# Fitting an antibody Fv to the sheet of ribosomal protein bS6

An exposed β-sheet that mixes hydrophobic and charged side chains poses an awkward problem: a binder has to cover the greasy surface without stripping water from charges that it cannot satisfy. The site studied here, on small ribosomal subunit protein bS6 from Treponema denticola, was such a surface.

Target sequence: MRNYELMTVFPVEEDLYKPGIDALHSILADFGVQIKSEEPFGDRDLAYEIKKKTKGRYVLFNIEADPAKMIELDKRFKLITQMLTYLFVRLED

Starting antibody Fv: VH: QVQLVQSGAEVKKPGASVKVSCKAFGYTSNHDRMHWVRQAPGQGLEWVGWIFQYYKLINYAQKFQGRVTMTRDTSISTAYMELSRLRSDDTAVYYCARRRHYDPEDVIWGQGTMVTVSS VL: DIQMTQSPSSVSASVGDRVTIACRASESISTKLNWYQQRPGKAPQLLIYAASSLRSGVPSRFSGSGSGTDFTLTINSLQPEDFATYYCQQNYQHTVTFGGGTKLEIK

Predicted structure:
């Protein structure tokens, strides 16, 4: 298990945000990912349009995950249509 | 030893600007948030805002929106807070504080910088 | 902005006493509440995070409780070094707000 930082960006509309973050939580649980922290970073203007949106809801996660599963986890994340973008950062321990 | 060292005391006139620096020693990561907090003489603590340089995210308290600018120069491990259009009620000790987002108890504070605004 | 209301504003107490300090948020902040101790002329120091978790090295006579809007810091069996000012601080979502502080003085 290794520590990762996961920054996520969702639509600000609640009817898109809730399904998106719920799908994210479900996938993390399916892969045995331990969420050490989940911190909302607020609604912000995007530097450029993503999926026709100009604003995004930022949520920062600190997680523990099996490095061997990260490629498949990333493929599953790409299928979340209600998530605008995300970034995994592998942390040094 | 992780340590935050702030610039020295400043005396300013109303209408001027002040820029306080906060240099980090003992670490080089920009994967933390630098907070700024002030305390007027005899008063409580007041949050000014934070900067998370890695993600280029900034958040200011509503009261300071439009008057405060927070920046960070990672090449010299230094954060800055600039407050413009100073008033006498901006007289306070200004602290920087680093918080690691992945370890909620890992918080360190600078020694504080006294900013006095008087005519 | 979330307002934090802290009471009392000051307390006089003796060494060995039990002291309770209250903090109320203007809206639910879950358990996203910290407690700080500040001695005169010093920067604040974190005592408790996540409402009830003691920071490493903090004596067990300190305890925190609460969730939602109502939070409490309790100091059992006061020691001479505990006479200081205490602040609650919310970190719910992306903002930070401090309570007004409670000055704990020797009776």
């Amino acid at each position: 298990m290794r520590n990762y930082e996961l920054m996520t960006v969702f639509p600000v509309e609640e009817d898109l945000y809730k399904p998106g973050i719920d799908a994210l939580h479900s996938i993390l649980a399916d892969f045995g990912v331990q969420i050490k922290s989940e911190e909302p970073f607020g609604d912000r203007d995007l530097a450029y349009e993503i999926k026709k949106k100009t604003k995004g809801r930022y949520v920062l996660f600190n997680i523990e995950a099996d490095p061997a599963k990260m490629i498949e986890l990333d493929k599953r994340f790409k299928l979340i249509t209600q998530m605008l973008t995300y970034l995994f950062v592998r942390l040094e321990d | 030893q992780v340590q935050l060292v702030q610039s020295g005391a400043e005396v300013k006139k109303p209408g001027a600007s002040v820029k306080v620096s906060c240099k980090a020693f003992g670490y080089t990561s920009n994967h933390d948030r630098m907070h700024w907090v002030r305390q007027a003489p005899g008063q409580g603590l007041e949050w000014v805002g934070w900067i998370f340089q890695y993600y280029k995210l900034i958040n200011y308290a509503q009261k300071f929106q439009g008057r405060v600018t927070m920046t960070r120069d990672t090449s010299i491990s230094t954060a800055y807070m600039e407050l413009s259009r100073l008033r006498s009620d901006d007289t306070a000790v200004y602290y920087c504080a680093r918080r690691r987002h992945y370890d909620p108890e890992d918080v360190i504070w600078g020694q504080g910088t006294m900013v006095t605004v008087s005519s | 902005d979330i307002q934090m209301t802290q009471s009392p504003s000051s307390v006089s107490a003796s060494v060995g006493d039990r002291v309770t300090i209250a903090c109320r948020a203007s809206e639910s902040i879950s358990t996203k509440l910290n407690w700080y101790q500040q001695r005169p002329g010093k920067a604040p120091q974190l005592l408790i995070y996540a409402a009830s978790s003691l920071r490493s090295g903090v004596p067990s006579r300190f305890s925190g409780s609460g969730s939602g809007t109502d939070f409490t810091l309790t100091i059992n069996s006061l020691q001479p070094e505990d006479f200081a000012t205490y602040y609650c601080q919310q970190n719910y979502q992306h903002t930070v707000t401090f309570g007004g502080g409670t000055k704990l003085e020797i009776k």

Every structure and every effect on binding came from computation, not from experiment. Binder residues carry HC or LC for the heavy or light chain, and those without a prefix belong to the target; numbering is sequential along each chain, not by an antibody scheme. In each round a script edited the best design so far, called the template, and the variant was compared with it.

## CDR-H1, CDR-H2 and CDR-L3 against the sheet

Round 1 combined HC H31N with LC H94E. HC H31 had hydrogen-bonded to E5 and rested on V89, while LC H94 had lain against F41 and G42, its backbone bonded to that of P40. The variant was predicted to bind more weakly. It yielded no reliable pose, and the loss could not be assigned to either edit.

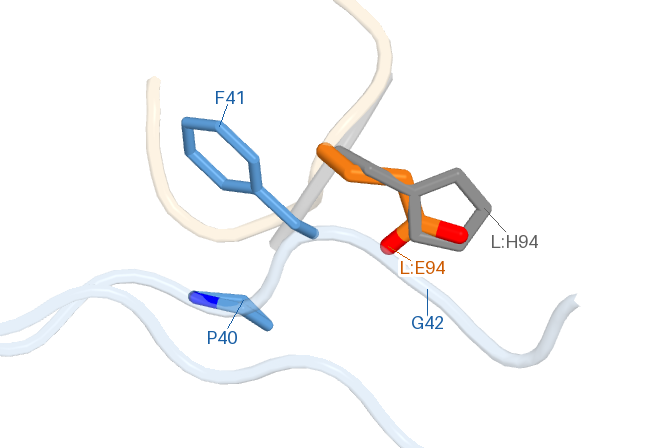
LC H94E beside P40, F41 and G42, with the old side chain in gray, the new one in orange and target residues in blue. Only one of the repeated predictions is pictured each time, with dashes for its possible hydrogen bonds; some don't hold up in repeat predictions, and the text doesn't count them.

In round 2, HC Y55D replaced a tyrosine that had hydrogen-bonded to E5 and packed against E5, M7 and L60. This was computed to be strongly unfavorable, and the new contacts could not be modelled with confidence. Aspartate probably left M7 and L60 uncovered while bringing a negative charge toward E5.

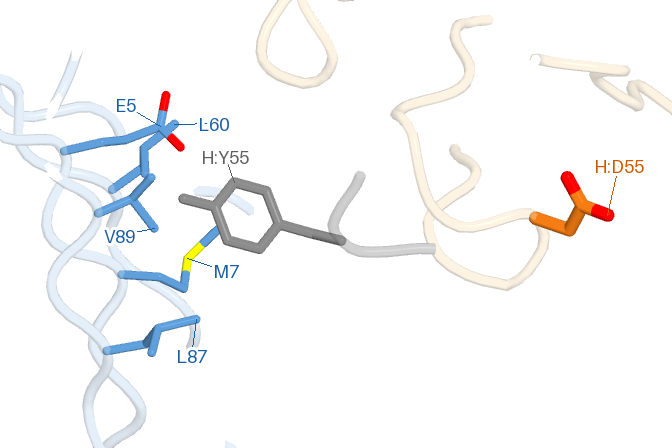
HC Y55D laid onto the template's pose, with E5, M7 and L60.

Round 3 made LC H94L alone, changing the histidine that had touched P40, F41 and G42. The edit was predicted to boost binding and entered the template. Leucine stayed against F41 and G42 without the backbone bond to P40. LC Q93 also left P40, and HC N59 gained a hydrogen bond to R44, so the benefit may have come from a small resettling of the interface.

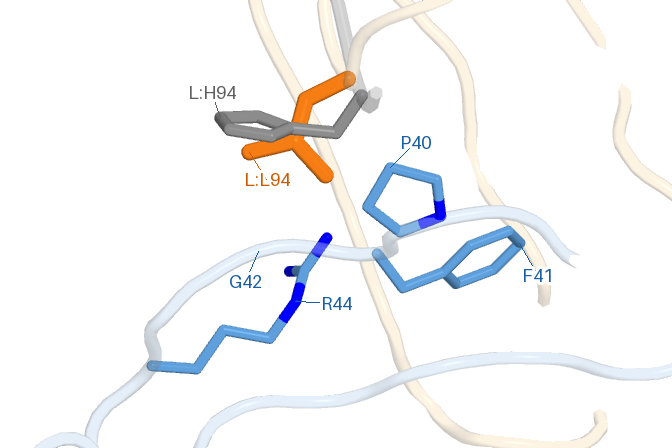
LC H94L with P40, F41, G42 and R44.

## The heavy chain at V89 and E39

Round 4 applied HC Y54N to a tyrosine that had leaned on V89. Binding was predicted to be greatly diminished. No trustworthy pose emerged, but a short polar amide was probably a poor substitute for a broad ring on this hydrophobic patch.

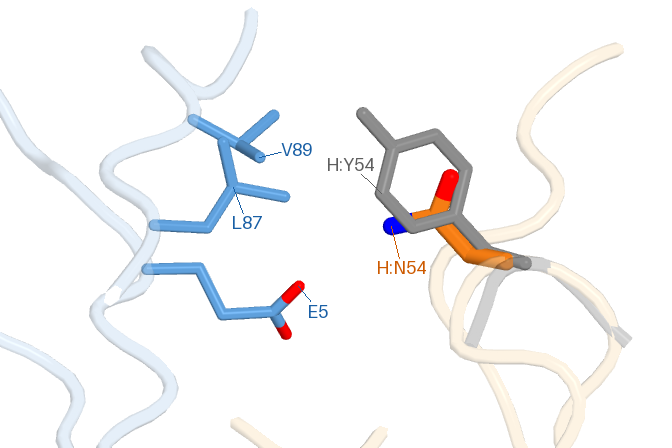
HC Y54N near E5, L87 and V89.

HC R33H and HC Y102L came together in round 5. The arginine had formed a salt bridge with E39 and touched F41, and the tyrosine had covered L91. The pair was computed to be highly unfavorable. With no dependable structure, it remained unclear whether one edit or both did the damage.

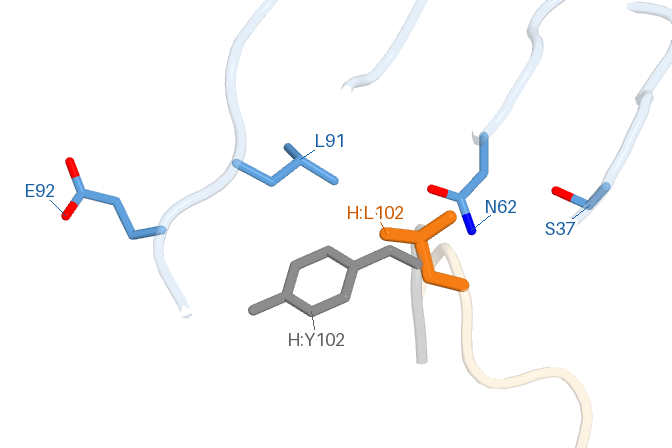
HC Y102L among S37, N62, L91 and E92.

Round 6 paired HC H31Y with HC I58T. HC H31 had bonded to E5 and lain against E5 and V89, whereas HC I58 had held R44 through a backbone hydrogen bond. This variant was predicted to bind far more weakly and could not be placed confidently. Threonine could in principle keep a backbone bond, so crowding by the larger tyrosine was a plausible cause, though not an isolated one.

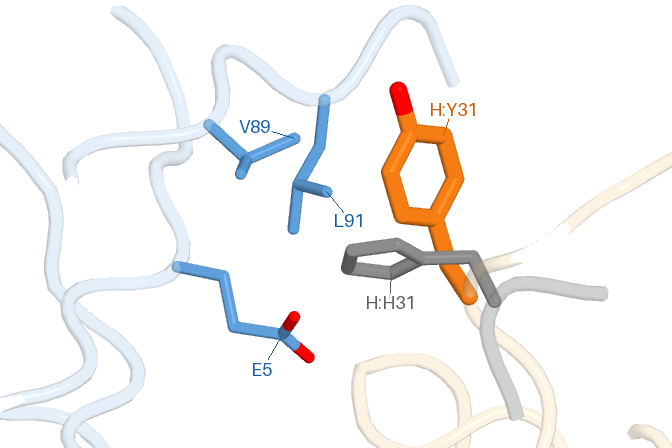
HC H31Y with E5, V89 and L91.

In round 7, HC R33F exchanged the arginine that had paired with E39 and contacted F41. The edit was predicted to diminish binding sharply. Phenylalanine packed against both residues, HC F52 gained contact with L60, and HC L57 lost Y58. A bulky, rigid ring probably suited this spot poorly, covering the E39 carboxylate without offering it a partner.

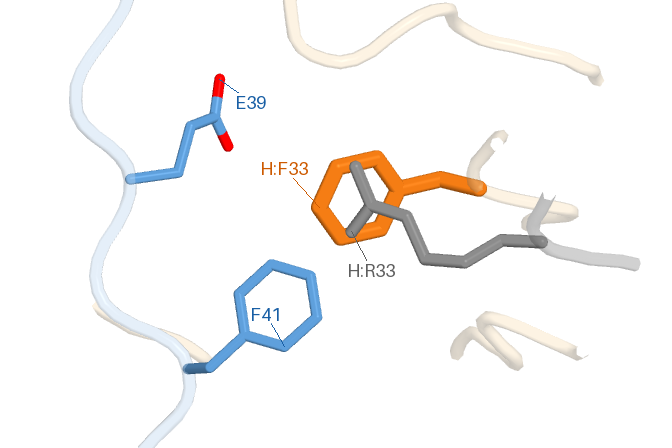
HC R33F beside E39 and F41.

Round 8 tried HC Y54M at the tyrosine resting on V89. The change was computed to be unfavorable. Methionine still reached V89, and HC Y55 picked up L87, but a flexible chain probably covered the patch less well than a flat ring.

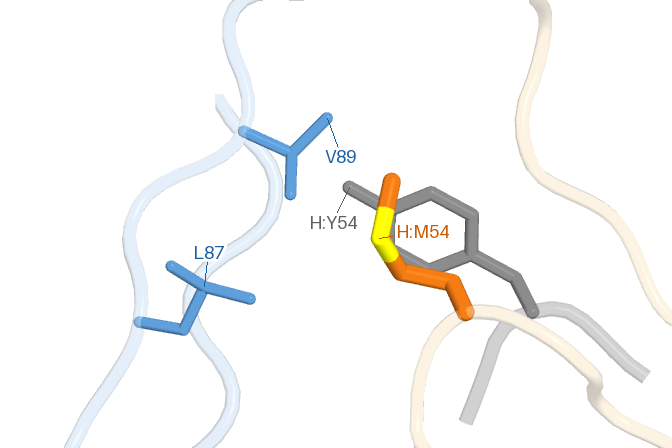
HC Y54M with L87 and V89.

Round 9 joined HC R33V, at the arginine engaging E39 and F41, with HC Y54F, at the tyrosine on V89. The resulting design was predicted to bind more tightly, and it became the template. HC V33 made no steady target contact, while HC F54 spanned L87 and V89. The salt bridge from HC R33 was evidently dispensable in this setting. A more hydrophobic ring at HC 54 or a smaller residue at HC 33 may have helped, but their shares could not be separated.

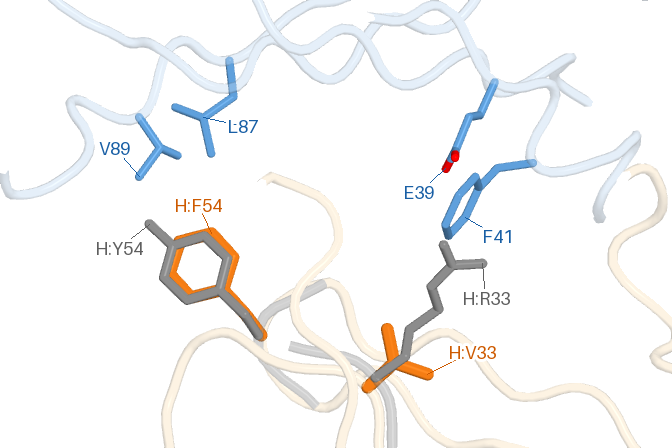
HC Y54F and HC R33V with E39, F41, L87 and V89.

## Around L60 and F41

In round 10, HC Y55H accompanied HC L57Q. The tyrosine had bonded to E5 and covered M7 and L60; the leucine had touched F41, R44 and Y58. Together the edits were predicted to diminish binding severely, leaving no credible pose. Both made CDR-H2 more polar where it had supplied nonpolar packing, which may explain the loss.

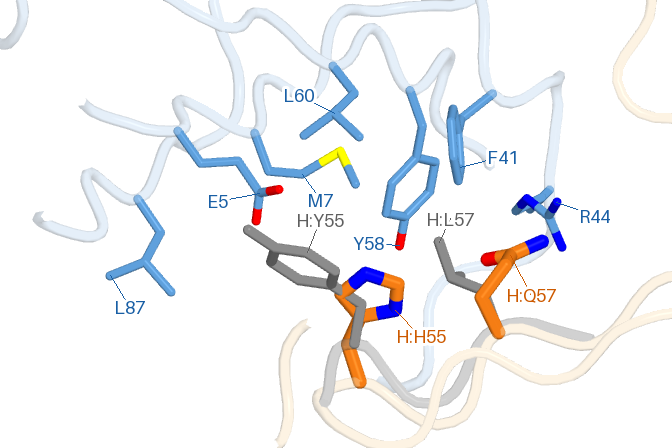
HC Y55H and HC L57Q laid onto the template's pose, with E5, M7, F41, R44, Y58 and L60.

Round 11 introduced HC H101T and LC L94Q. In the template, HC H101 had hydrogen-bonded to E39 and packed against E39 and L60, and LC L94 had touched F41. The combination was computed to be favorable, and both edits were carried forward. HC T101 hydrogen-bonded to E5, made a backbone hydrogen bond to N62 and nestled against F41 and L60, while LC Q94 kept the F41 contact. HC R99 gained a salt bridge with E39, although HC N59 lost its bond to R44. The smaller threonine may have freed E39 for the arginine, but neither edit was tested alone.

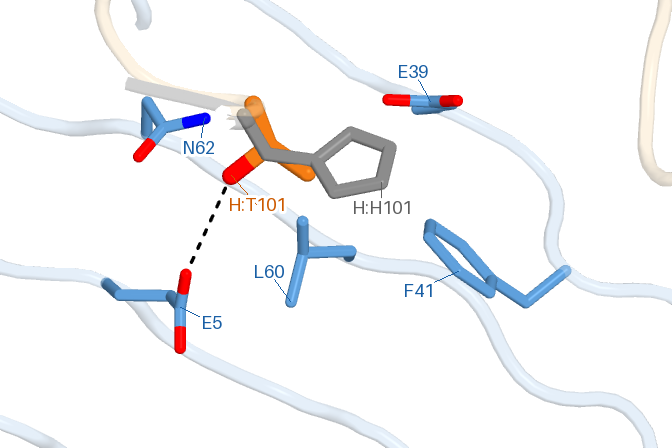
HC H101T among E5, E39, F41, L60 and N62.

LC N91T, in round 12, altered a residue with no lasting target contact. Predicted binding was essentially unchanged, so the template kept asparagine. Threonine did not engage the target either, which probably explained the indifference, although HC L57 gained contact with F41.

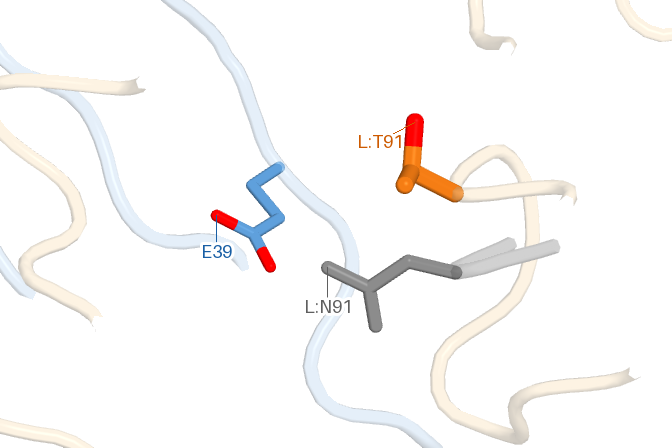
LC N91T with E39.

## The V89 patch and the strand bearing E39

Round 13 made HC F54V at the ring lying on V89. The variant was predicted to bind much more weakly. Valine lost V89 and merely grazed E5, and a new contact between HC Y55 and L87 did not compensate. Alongside the asparagine and methionine variants, this suggested that the position needed an aromatic ring's reach and breadth as well as hydrophobicity.

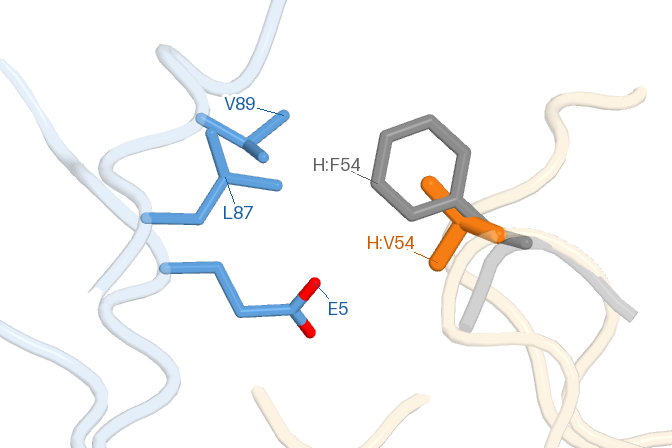
HC F54V near E5, L87 and V89.

In round 14, HC R99M replaced the arginine paired with E39. The edit was computed to be unfavorable. Methionine found no stable contact, while LC K32 formed a salt bridge with E39 and HC L57 met F41. The lysine's bridge was apparently not an equal replacement.

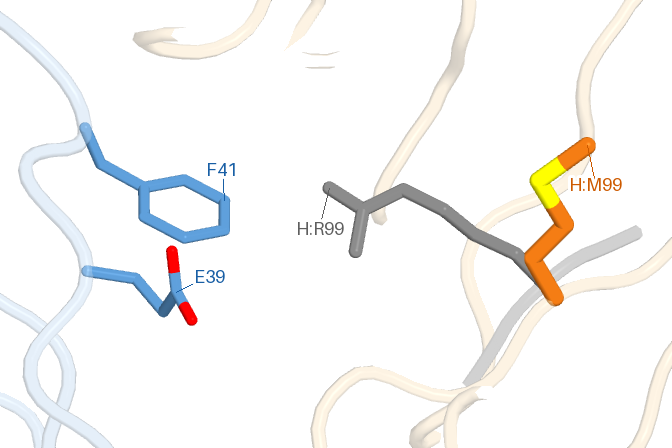
HC R99M beside E39 and F41.

Round 15 tested HC R99N at the same partner of E39. It was predicted to diminish binding. Asparagine did not hold on to the target, and LC K32 again paired with E39. Since neither a nonpolar nor a polar neutral residue sufficed, arginine's charge and length probably mattered.

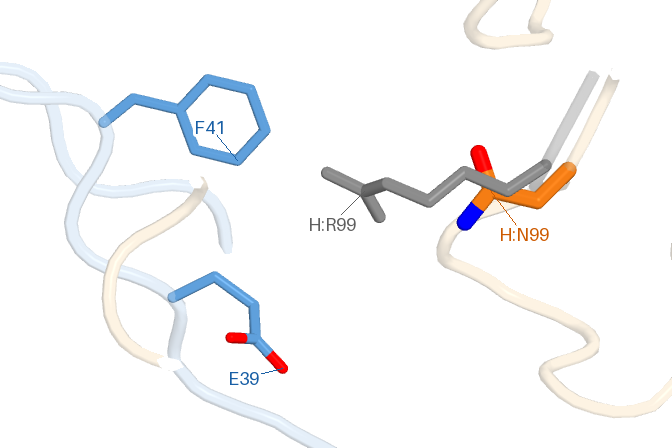
HC R99N beside E39 and F41.

Round 16 brought LC Q94D to the glutamine touching F41. This design was predicted to bind more tightly and took over as the template. Aspartate lay against F41 and G42, HC V33 reached F41, and LC K32 hydrogen-bonded to the backbone of E38. No salt bridge appeared for the aspartate, so closer seating of a shorter side chain seemed a likelier reason than charge pairing.

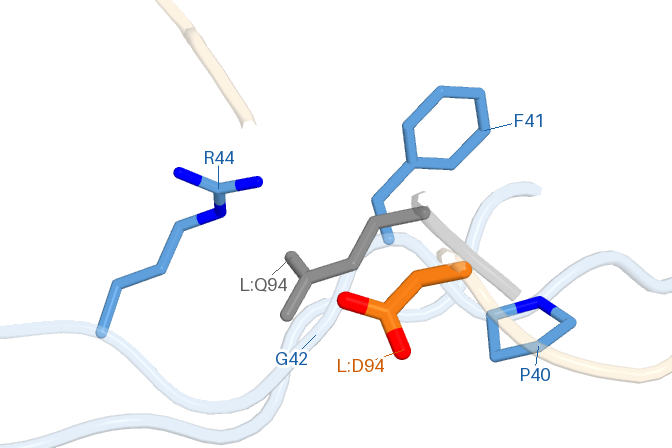
LC Q94D with P40, F41, G42 and R44.

In round 17, HC V33Y changed the valine that now rested on F41. The substitution was computed to be unfavorable. Tyrosine kept F41 and hydrogen-bonded to E39, but HC T101 exchanged its contacts with E5 and F41 for ones with S37 and E39, and HC H31 left V89. As with phenylalanine, a ring seemed to fit poorly here, in this case displacing its neighbors.

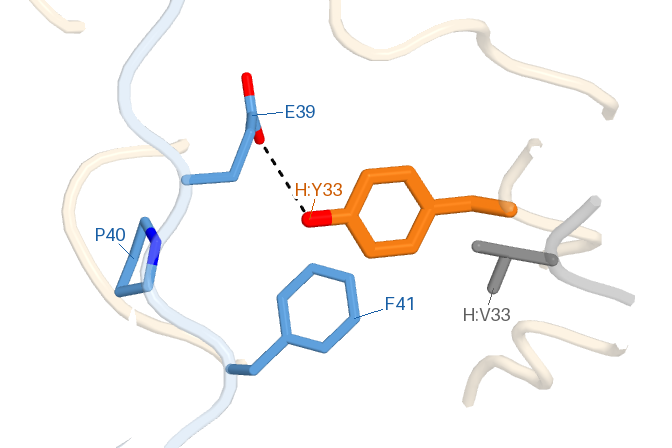
HC V33Y with E39, P40 and F41.

## The whole interface

The best design was the template from round 16, which differed from the start by HC R33V, HC Y54F, HC H101T and LC H94D. It was predicted to bind far more tightly than the starting Fv, with a confidently modelled interface.

Final design: VH: QVQLVQSGAEVKKPGASVKVSCKAFGYTSNHDVMHWVRQAPGQGLEWVGWIFQFYKLINYAQKFQGRVTMTRDTSISTAYMELSRLRSDDTAVYYCARRRTYDPEDVIWGQGTMVTVSS VL: DIQMTQSPSSVSASVGDRVTIACRASESISTKLNWYQQRPGKAPQLLIYAASSLRSGVPSRFSGSGSGTDFTLTINSLQPEDFATYYCQQNYQDTVTFGGGTKLEIK

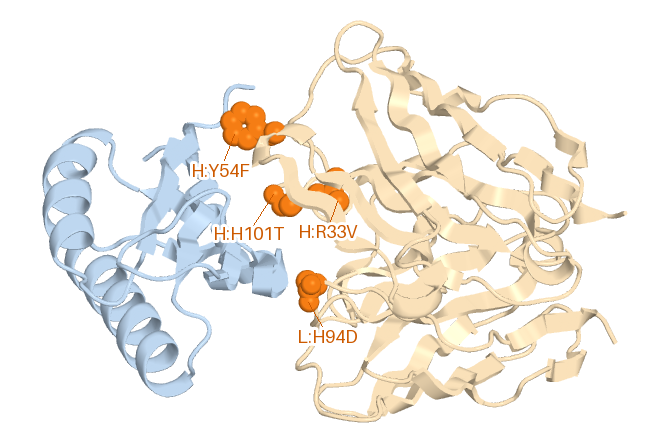
The whole final complex, with the target in pale blue, the binder in pale orange and side chains that differ from the start as orange spheres.

The predictions favored a binder that covered the sheet's hydrophobic residues and gave its glutamates partners. CDR-H2 supplied much of the cover, with HC W50 and HC F52 on F41, an aromatic ring at HC 54 on V89, and a tyrosine at HC 55 that spanned M7 and L60 while bonding to E5. HC H31 and the small, polar HC T101 also bonded to E5, and the long, positive HC R99 paired with E39. Beside F41, the best design used compact residues: valine at HC 33, which arrived only in a paired edit, and aspartate at LC 94.

The predictions argued against nonaromatic residues at HC 54, an acid at HC 55, rings at HC 33 and neutral replacements at HC 99. They also cautioned against buying a new hydrogen bond with a bulky side chain that disturbed the contacts around it.